Interviewer: The target is a P-II family nitrogen regulator from Mycoplasmatota: MVNLVIVLNKQEYLDDILTVLVENNVKGATIIDSQGMGSAIVSGDYRNIPLFGSLRNIIHDKHPYSKTIFTVVKEEIVEDLIKAIKDIFPEKKPGIGFMFTMPVNNIYLLDK

The starting nanobody, numbered sequentially like the target, is: EVQLVESGGGLVQAGGSLRLSCVASGITSESVRMAWYRQPPGNERDWVATINLFGTRYADSVKGRFTVSRDNAKNTLYLQMNSLEPEDTATYYCWDQKNKIWGQGTLVTVSS

This is the structural model for those sequences.
């Protein structure tokens, strides 16, 4: 089993992602509100922060908050699931987000 | 075999309305990820609207004027186009995002 983590900065795509999960028989996912470093810097009162190249790009980003989605799936489906999620988005559009996987050793259900 | 068939295109005056239909059959009749694209003369295909399990999403250029809907009993996807402008002139395509199947297109011409 692996934990698939999706950091989605373009929140309008949340329904598209959930649709792909349902289509691939994913039984559940956890959705949390999250904030990236760039959004935290812009929303804070840090007028004296020095700006460098890559940090400057982060600060000019217009998506202050994100959704972080995680779901535990079987290893055999995770690559197909990642491909299906990537197919949602226009090629080479910046600022959509990213995904990563983490191994899951054991799962303990609270109702069993 | 052809699995998506668009219809309802034609010539309409600016400010007018038109409803396009996309009849799905075979594997496309069960798809929950459908979209409309359009290809203006001499240009590439542009995304117009998406419908999925949880909602709809629209390109900024058509927001408020176009509405996507679905009749599952008829396996038909609709695009209601209101307040048409000459810039809306294009061949309109139905897209099954899950199965990666295009329809054949229906031409819409908006005269001034």
């Amino acid at each position: 089993m692996v934990n698939l983590v999706i950091v989605l900065n373009k929140q309008e795509y949340l329904d598209d992602i959930l649709t792909v999960l349902v289509e691939n028989n994913v039984k559940g996912a956890t959705i949390i509100d999250s904030q990236g470093m760039g959004s935290a810097i812009v929303s804070g009162d840090y007028r004296n922060i020095p700006l460098f190249g890559s940090l400057r790009n982060i600060i000019h980003d217009k998506h202050p908050y994100s959704k972080t989605i995680f779901t535990v799936v079987k290893e055999e489906i995770v690559e197909d699931l990642i491909k299906a999620i990537k197919d949602i988005f226009p090629e080479k559009k910046p600022g959509i987000g990213f995904m990563f996987t983490m191994p899951v050793n054991n799962i303990y259900l609270l109702d069993k | 075999e052809v699995q998506l068939v668009e219809s309802g295109g034609g010539l309409v005056q600016a400010g007018g309305s038109l409803r396009l239909s996309c009849v799905a059959s075979g594997i496309t009749s069960e798809s929950v990820r459908m979209a409309w694209y359009r290809q203006p003369p001499g240009n590439e295909r542009d995304w117009v609207a998406t419908i999925n399990l949880f909602g709809t999403r629209y390109a900024d250029s058509v927001k408020g004027r176009f509405t996507v809907s679905r009749d599952n009993a008829k396996n038909t996807l609709y695009l209601q186009m209101n307040s048409l402008e000459p810039e809306d002139t294009a061949t309109y395509y139905c897209w099954d995002q899950k199965n990666k199947i295009w329809g054949q297109g229906t031409l819409v011409t908006v005269s001034s």

Designer: The structures here are computed rather than measured, so every effect on binding is a prediction.

Interviewer: How does Phe54Trp + Arg57Val, in the binder's CDR2, affect recognition of the target?

Designer: Predicted recognition suffers. Phe54 lay against the target's Asp15, Leu18 and Thr19, while Arg57 touched Glu12 and Tyr13 and formed a salt bridge with Asp16. The variant has no reliable pose. Extra bulk at 54 or the missing charge at 57 could be responsible.

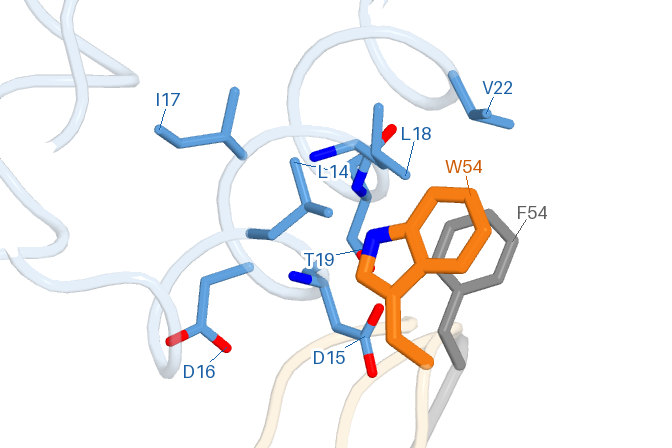
Phe54Trp overlaid on the earlier pose near target Asp15, Leu18 and Thr19, with the old side chain gray, the new one orange and target residues blue. The close-ups each come from a single predicted structure, whose polar contacts are dashed; the description keeps to bonds found in a majority of the models.

Interviewer: Is Arg33Pro + Lys98His harmful or helpful to the complex?

Designer: Very harmful, the prediction says. Arg33 in CDR1 touched the target's Thr19 and Val20 and paired with Glu23, which Lys98 in CDR3 also contacted. No dependable pose remains. Proline may distort the backbone, though the edits can't be judged separately.

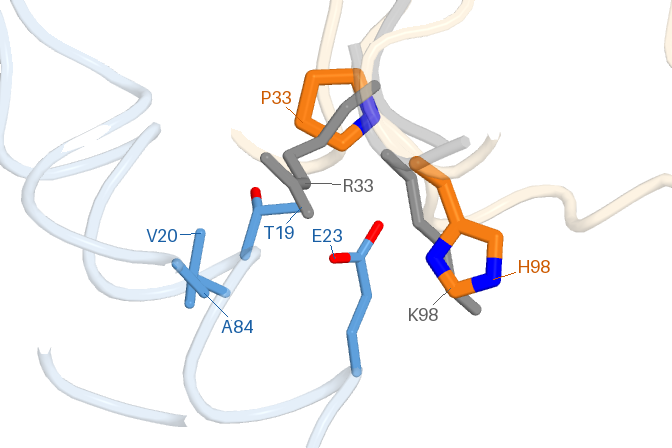
Arg33Pro + Lys98His overlaid on the earlier pose near target Thr19, Val20 and Glu23.

Interviewer: Should Val32Tyr + Leu53Ile + Phe54Ile + Arg57Ser go into affinity maturation?

Designer: It's optional; predicted binding seems unaffected, so we keep the starting design. Tyr32 only grazes the target's Glu23, Ile53 loses a backbone hydrogen bond to Thr19, Ile54 loses its Thr19 contact, and Ser57 gives up the Asp16 salt bridge. But the pose shifts, bringing the binder's Tyr37, Arg45 and Trp47 to the target's Pro90, Lys93 and Glu12, respectively. Those gains may offset the losses.

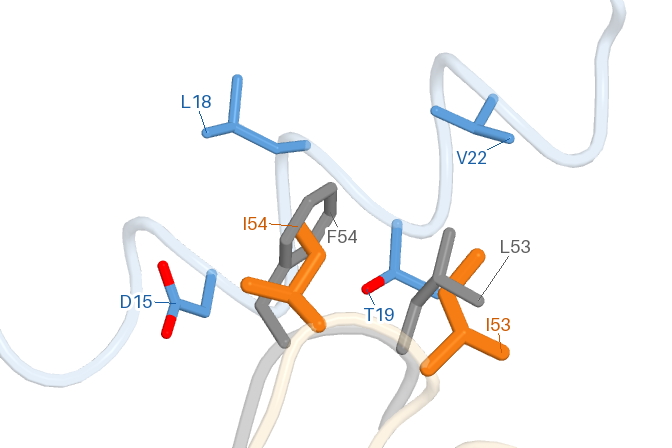
Phe54Ile and Leu53Ile beside target Asp15, Leu18, Thr19 and Val22.

Interviewer: I need a binder at least as good as the best design so far. Does Val32Leu + Arg33Phe clear that bar?

Designer: Yes, it is predicted to surpass it, and both edits carry forward. Val32 simply touched the target's Glu23; Leu32 adds a backbone hydrogen bond there and reaches Thr19. Phe33 gives up arginine's Glu23 salt bridge and settles against Asp16 and Ile88. Elsewhere, the binder's Tyr37 meets Pro90 and its Gln97 hydrogen-bonds to the Ala84 backbone, while its Phe54 leaves Thr19. Burying nonpolar surface plausibly outweighs the lost charge pair, but neither edit can claim sole credit.

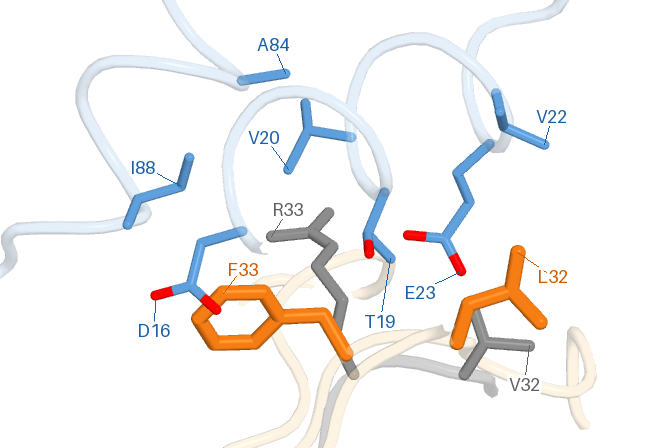
Val32Leu + Arg33Phe among target Asp16, Thr19, Glu23 and Ile88.

Interviewer: What happens to binding in the Gln97Leu variant?

Designer: It is expected to go up, and we keep the edit. This CDR3 position trades its hydrogen bond to the target's Ala84 backbone for packing against Val20, Asp87 and Ile88. With valine and isoleucine as neighbours, the spot probably suits a hydrophobic side chain better than a polar amide.

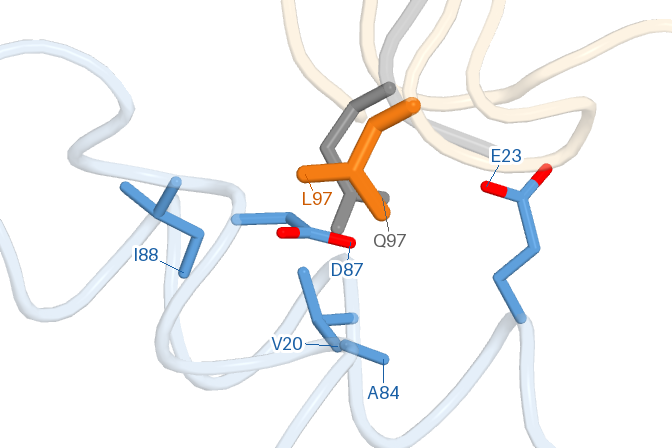
Gln97Leu beside target Val20, Ala84, Asp87 and Ile88.

Interviewer: Could you help me understand what Arg57Gly does to recognition?

Designer: Predicted recognition suffers badly. Arginine reached the target's Glu12 and Tyr13 and paired with Asp16; glycine makes no lasting contact. Losing those interactions likely matters, and glycine may also loosen CDR2. Serine was tolerated here earlier, but alongside other edits and in a shifted pose.

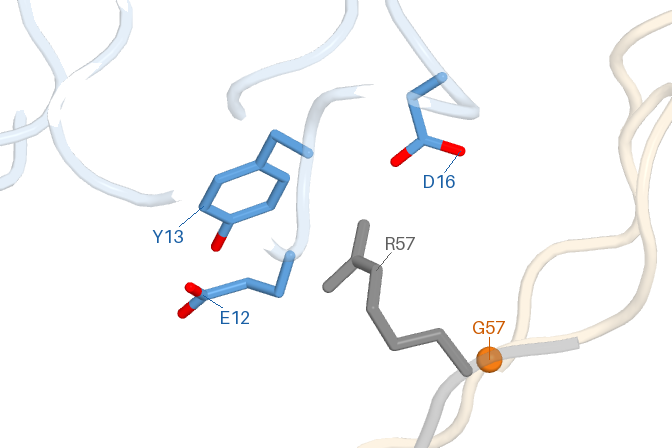
Arg57Gly near target Glu12, Tyr13 and Asp16.

Interviewer: Does Ser29His + Glu30Met + Asn99His + Lys100Arg hurt or help?

Designer: It helps in the prediction, and all four edits carry forward. Arg100 keeps lysine's salt bridge with the target's Asp87, hydrogen-bonds to the Asp80 backbone and lies against Lys83, despite their like charges. Positions 29 and 99 still make no steady contact, and 30 still just brushes Glu23. The binder's Ser31 gains a hydrogen bond to Glu23, while its Leu32 loses a contact with Val22. Arginine's broader hydrogen-bonding group is a plausible contributor, though this variant doesn't isolate it.

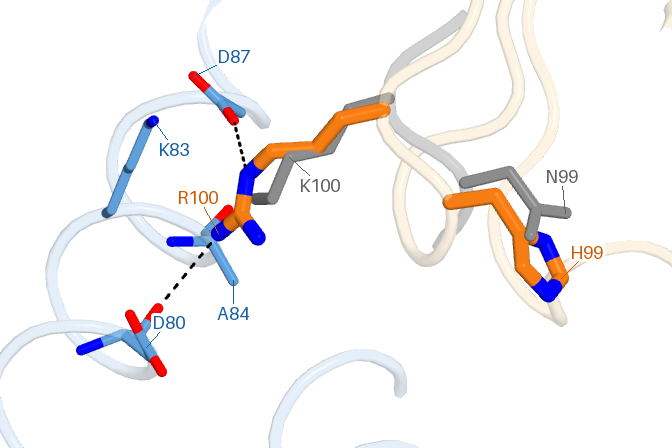
Lys100Arg and Asn99His with target Asp80, Lys83 and Asp87.

Interviewer: Is Phe33Tyr worth including in a maturation round?

Designer: Optional; modelled binding is about the same, so Phe33 stays. Either ring rests on the target's Asp16 and Ile88, and the added hydroxyl brings no evident benefit.

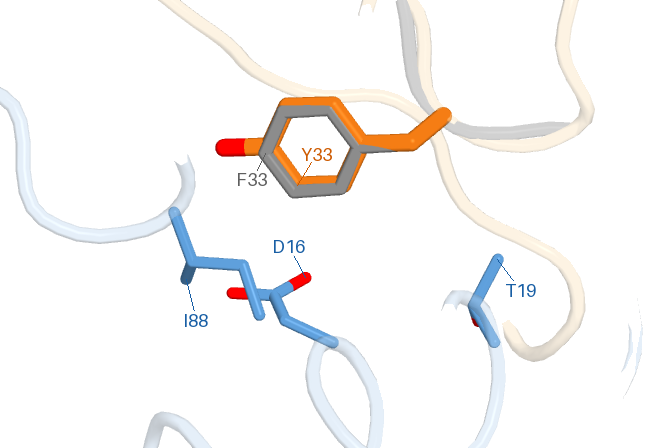
Phe33Tyr beside target Asp16, Thr19 and Ile88.

Interviewer: Does Asn52Asp at least match the best design so far?

Designer: No, it is predicted to fall far short, with no trustworthy pose. Asn52 in CDR2 touched the target's Asp15 and Thr19 and hydrogen-bonded to Asp16. Aspartate has nearly the same shape, but it lacks the amide's hydrogen-bond donor and would put a negative charge beside two others. That is the likely problem.

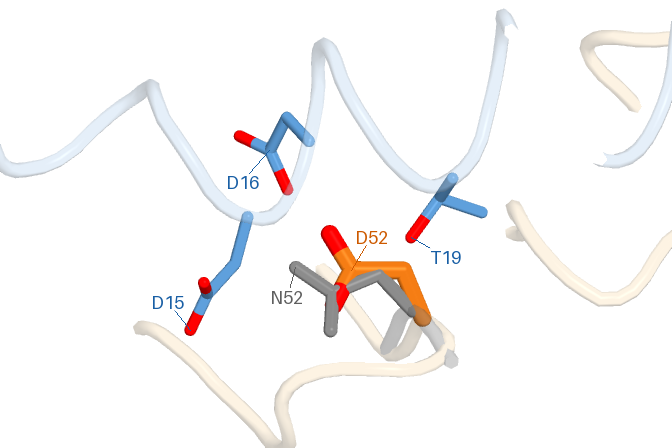
Asn52Asp overlaid on the earlier pose near target Asp15, Asp16 and Thr19.

Interviewer: What happens to binding with Leu32Met + Phe33Asp + Leu97Ile + Arg100Leu?

Designer: Predicted binding drops sharply, and the pose becomes uncertain. The original residues covered the target's Glu23, Asp16, the patch around Val20 and Ile88, and Asp87. Asp33 would bring a like charge toward Asp16, Ile97 branches differently, and Leu100 cannot form a salt bridge. The blame can't be assigned to any one edit.

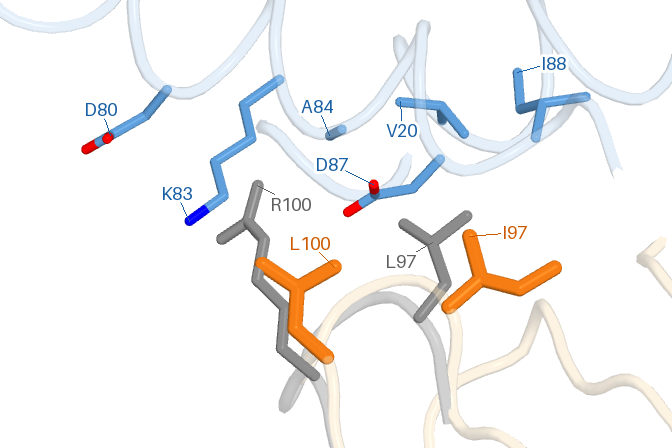
Leu97Ile and Arg100Leu overlaid on the earlier pose near target Val20, Lys83, Asp87 and Ile88.

Interviewer: What is the effect of Phe54Asn on recognition?

Designer: Recognition is predicted to be much poorer. Phenylalanine covered the target's Asp15 and Leu18; asparagine touches and hydrogen-bonds to Asp15 but leaves Leu18. The pose shifts too, separating the binder's Leu53 from Val22 and its Lys98 from Glu23. The new hydrogen bond seems a poor substitute for hydrophobic packing.

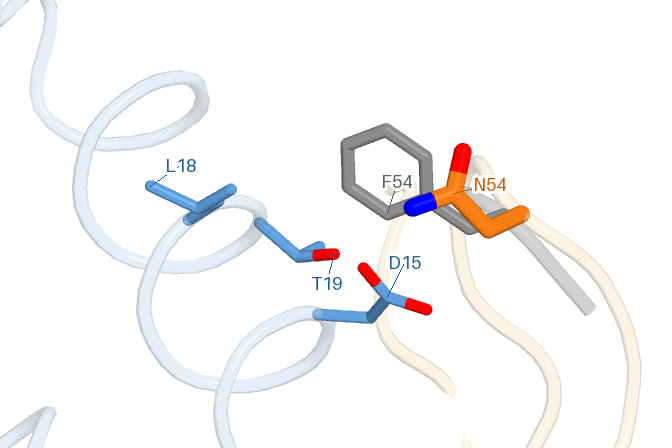
Phe54Asn beside target Asp15, Leu18 and Thr19.

Interviewer: Is His29Val + Met30Leu + Phe33Tyr + Arg100Lys harmful or helpful?

Designer: Harmful, as modelled. Neither Val29 nor Leu30 holds a contact. Tyr33 keeps the ring's packing and adds a backbone hydrogen bond with the target's Glu23, but the binder's Ser31 loses its bond to that residue. Lys100 retains the Asp87 salt bridge without arginine's contacts to Asp80 and Lys83. Since Phe33Tyr alone was neutral, I suspect the other edits or their combination.

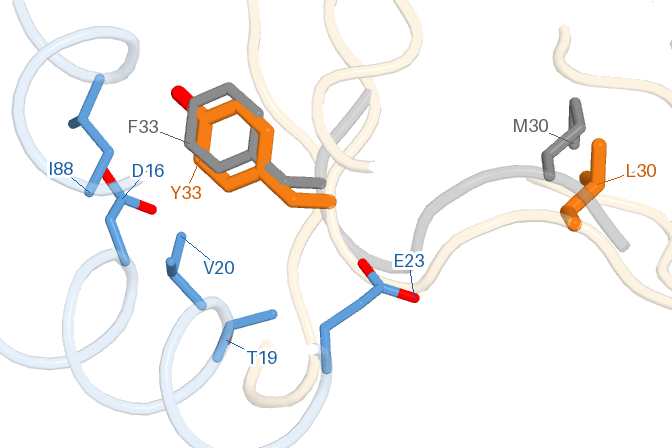
Phe33Tyr and Met30Leu with target Asp16, Glu23 and Ile88.

Interviewer: Should Leu32Lys + Phe33Pro + Asn52Lys + Leu53Ala go into maturation?

Designer: No; it is predicted to undermine binding severely, leaving no credible pose. The edits remove the ring on the target's Ile88 and the amide bonded to Asp16, shorten the side chain lying on Thr19 and Val22, and put lysine by Glu23. Adding positive charge near an acidic surface apparently can't make up for so much lost fit.

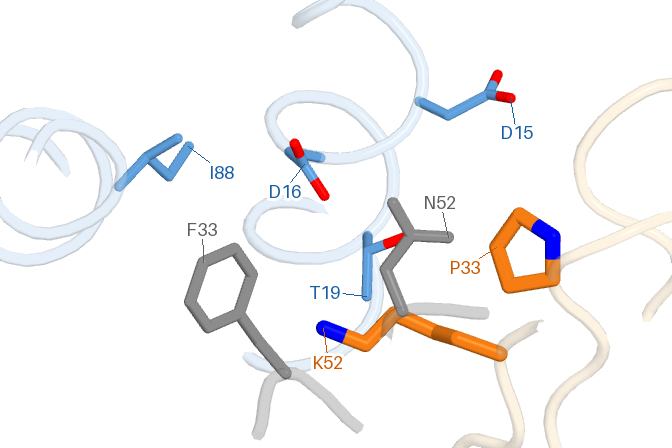
Asn52Lys and Phe33Pro with target Asp15, Asp16, Thr19 and Ile88.

Interviewer: Is Phe54Ile at least as good as the best design so far?

Designer: Yes, it matches it in the prediction, though we keep Phe54. Isoleucine packs against the same target residues, Asp15 and Leu18. Set beside the asparagine result, this suggests the position needs hydrophobic bulk, which needn't be aromatic.

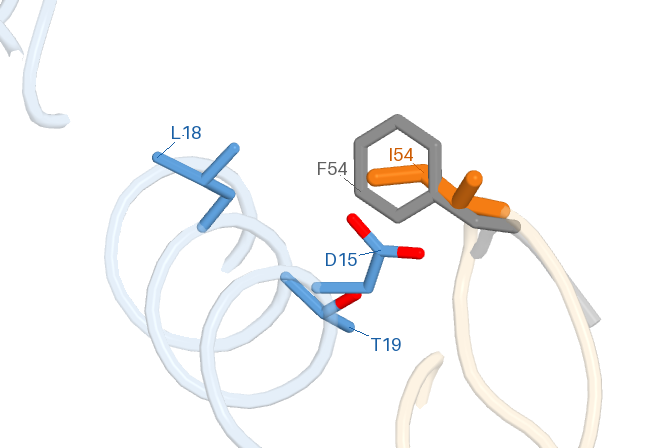
Phe54Ile beside target Asp15, Leu18 and Thr19.

Interviewer: What does Leu32Tyr do to binding?

Designer: It is expected to stay put, and Leu32 remains. Tyrosine preserves both the packing and the backbone hydrogen bond with the target's Glu23. A main-chain bond can survive a change of side chain, which may explain the tolerance.

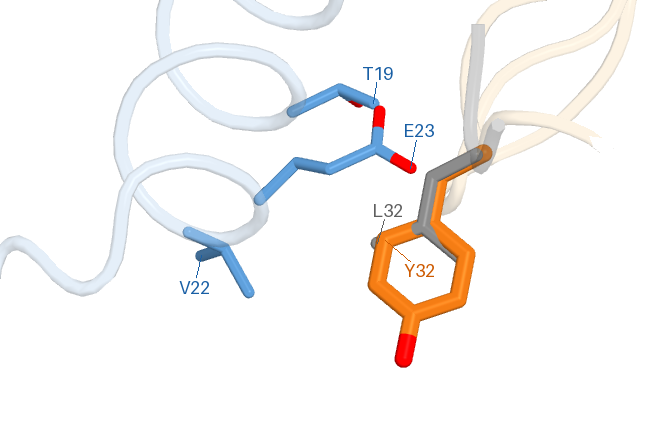
Leu32Tyr near target Thr19, Val22 and Glu23.

Interviewer: How does Arg57Tyr + Lys98Tyr affect recognition?

Designer: Predicted recognition suffers greatly, and no convincing pose emerges. Arg57 lay on the target's Tyr13 and paired with Asp16, while Lys98 touched Glu23. Replacing two flexible, positive side chains with neutral rings probably suits these acidic neighbours poorly, though their shares are unknown.

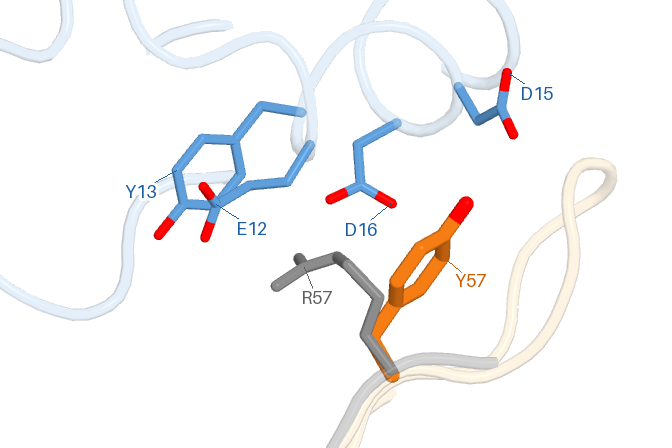
Arg57Tyr overlaid on the earlier pose near target Glu12, Tyr13, Asp15 and Asp16.

Interviewer: Does Leu32Met harm or help the complex?

Designer: Neither; it is computed to be roughly neutral, so Leu32 stays. Methionine keeps the packing and backbone bond with the target's Glu23 and adds contact with Val22, to no clear advantage. It was therefore probably not the main problem in the earlier variant containing it.

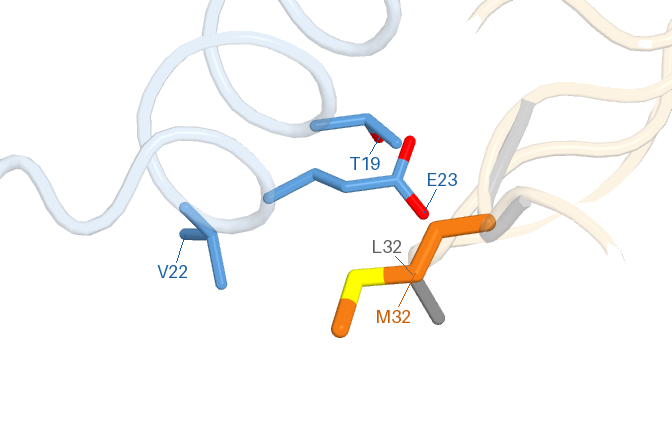
Leu32Met near target Thr19, Val22 and Glu23.

Interviewer: Which design comes out best overall?

Designer: The one carrying Ser29His + Glu30Met + Val32Leu + Arg33Phe + Gln97Leu + Asn99His + Lys100Arg. It is predicted to bind far better than the starting design, with a confidently modelled interface.

Its sequence is: EVQLVESGGGLVQAGGSLRLSCVASGITHMSLFMAWYRQPPGNERDWVATINLFGTRYADSVKGRFTVSRDNAKNTLYLQMNSLEPEDTATYYCWDLKHRIWGQGTLVTVSS

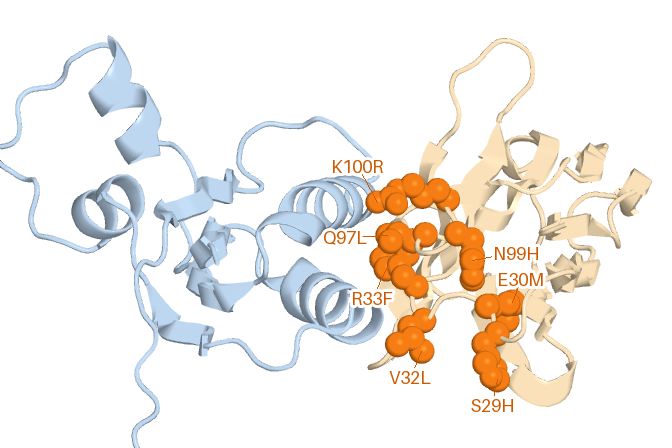
The final complex, with the target pale blue, the binder pale orange and side chains that differ from the start as orange spheres.

Interviewer: What does this target want from a binder?

Designer: The predictions favor hydrophobic packing on its helices, with polar partners for the surrounding acids. On the binder, that means leucine at 97 against the target's Val20, Ala84 and Ile88, an aromatic ring at 33 over Asp16 and Ile88, leucine at 53 on Thr19 and Val22, and phenylalanine or isoleucine at 54 on Leu18. Position 32 accepts leucine, methionine or tyrosine, each keeping the backbone bond to Glu23.

They also favor keeping the binder's Asn52 and Arg57 for the target's Asp16, Ser31 and Lys98 for Glu23, and Arg100 for Asp87 and the Asp80 backbone. The clearest things to avoid are a negative charge at 52, a small polar residue at 54 and glycine at 57. Proline or aspartate at 33 and replacements for Lys98 also look risky, though they appear only in combination with other edits.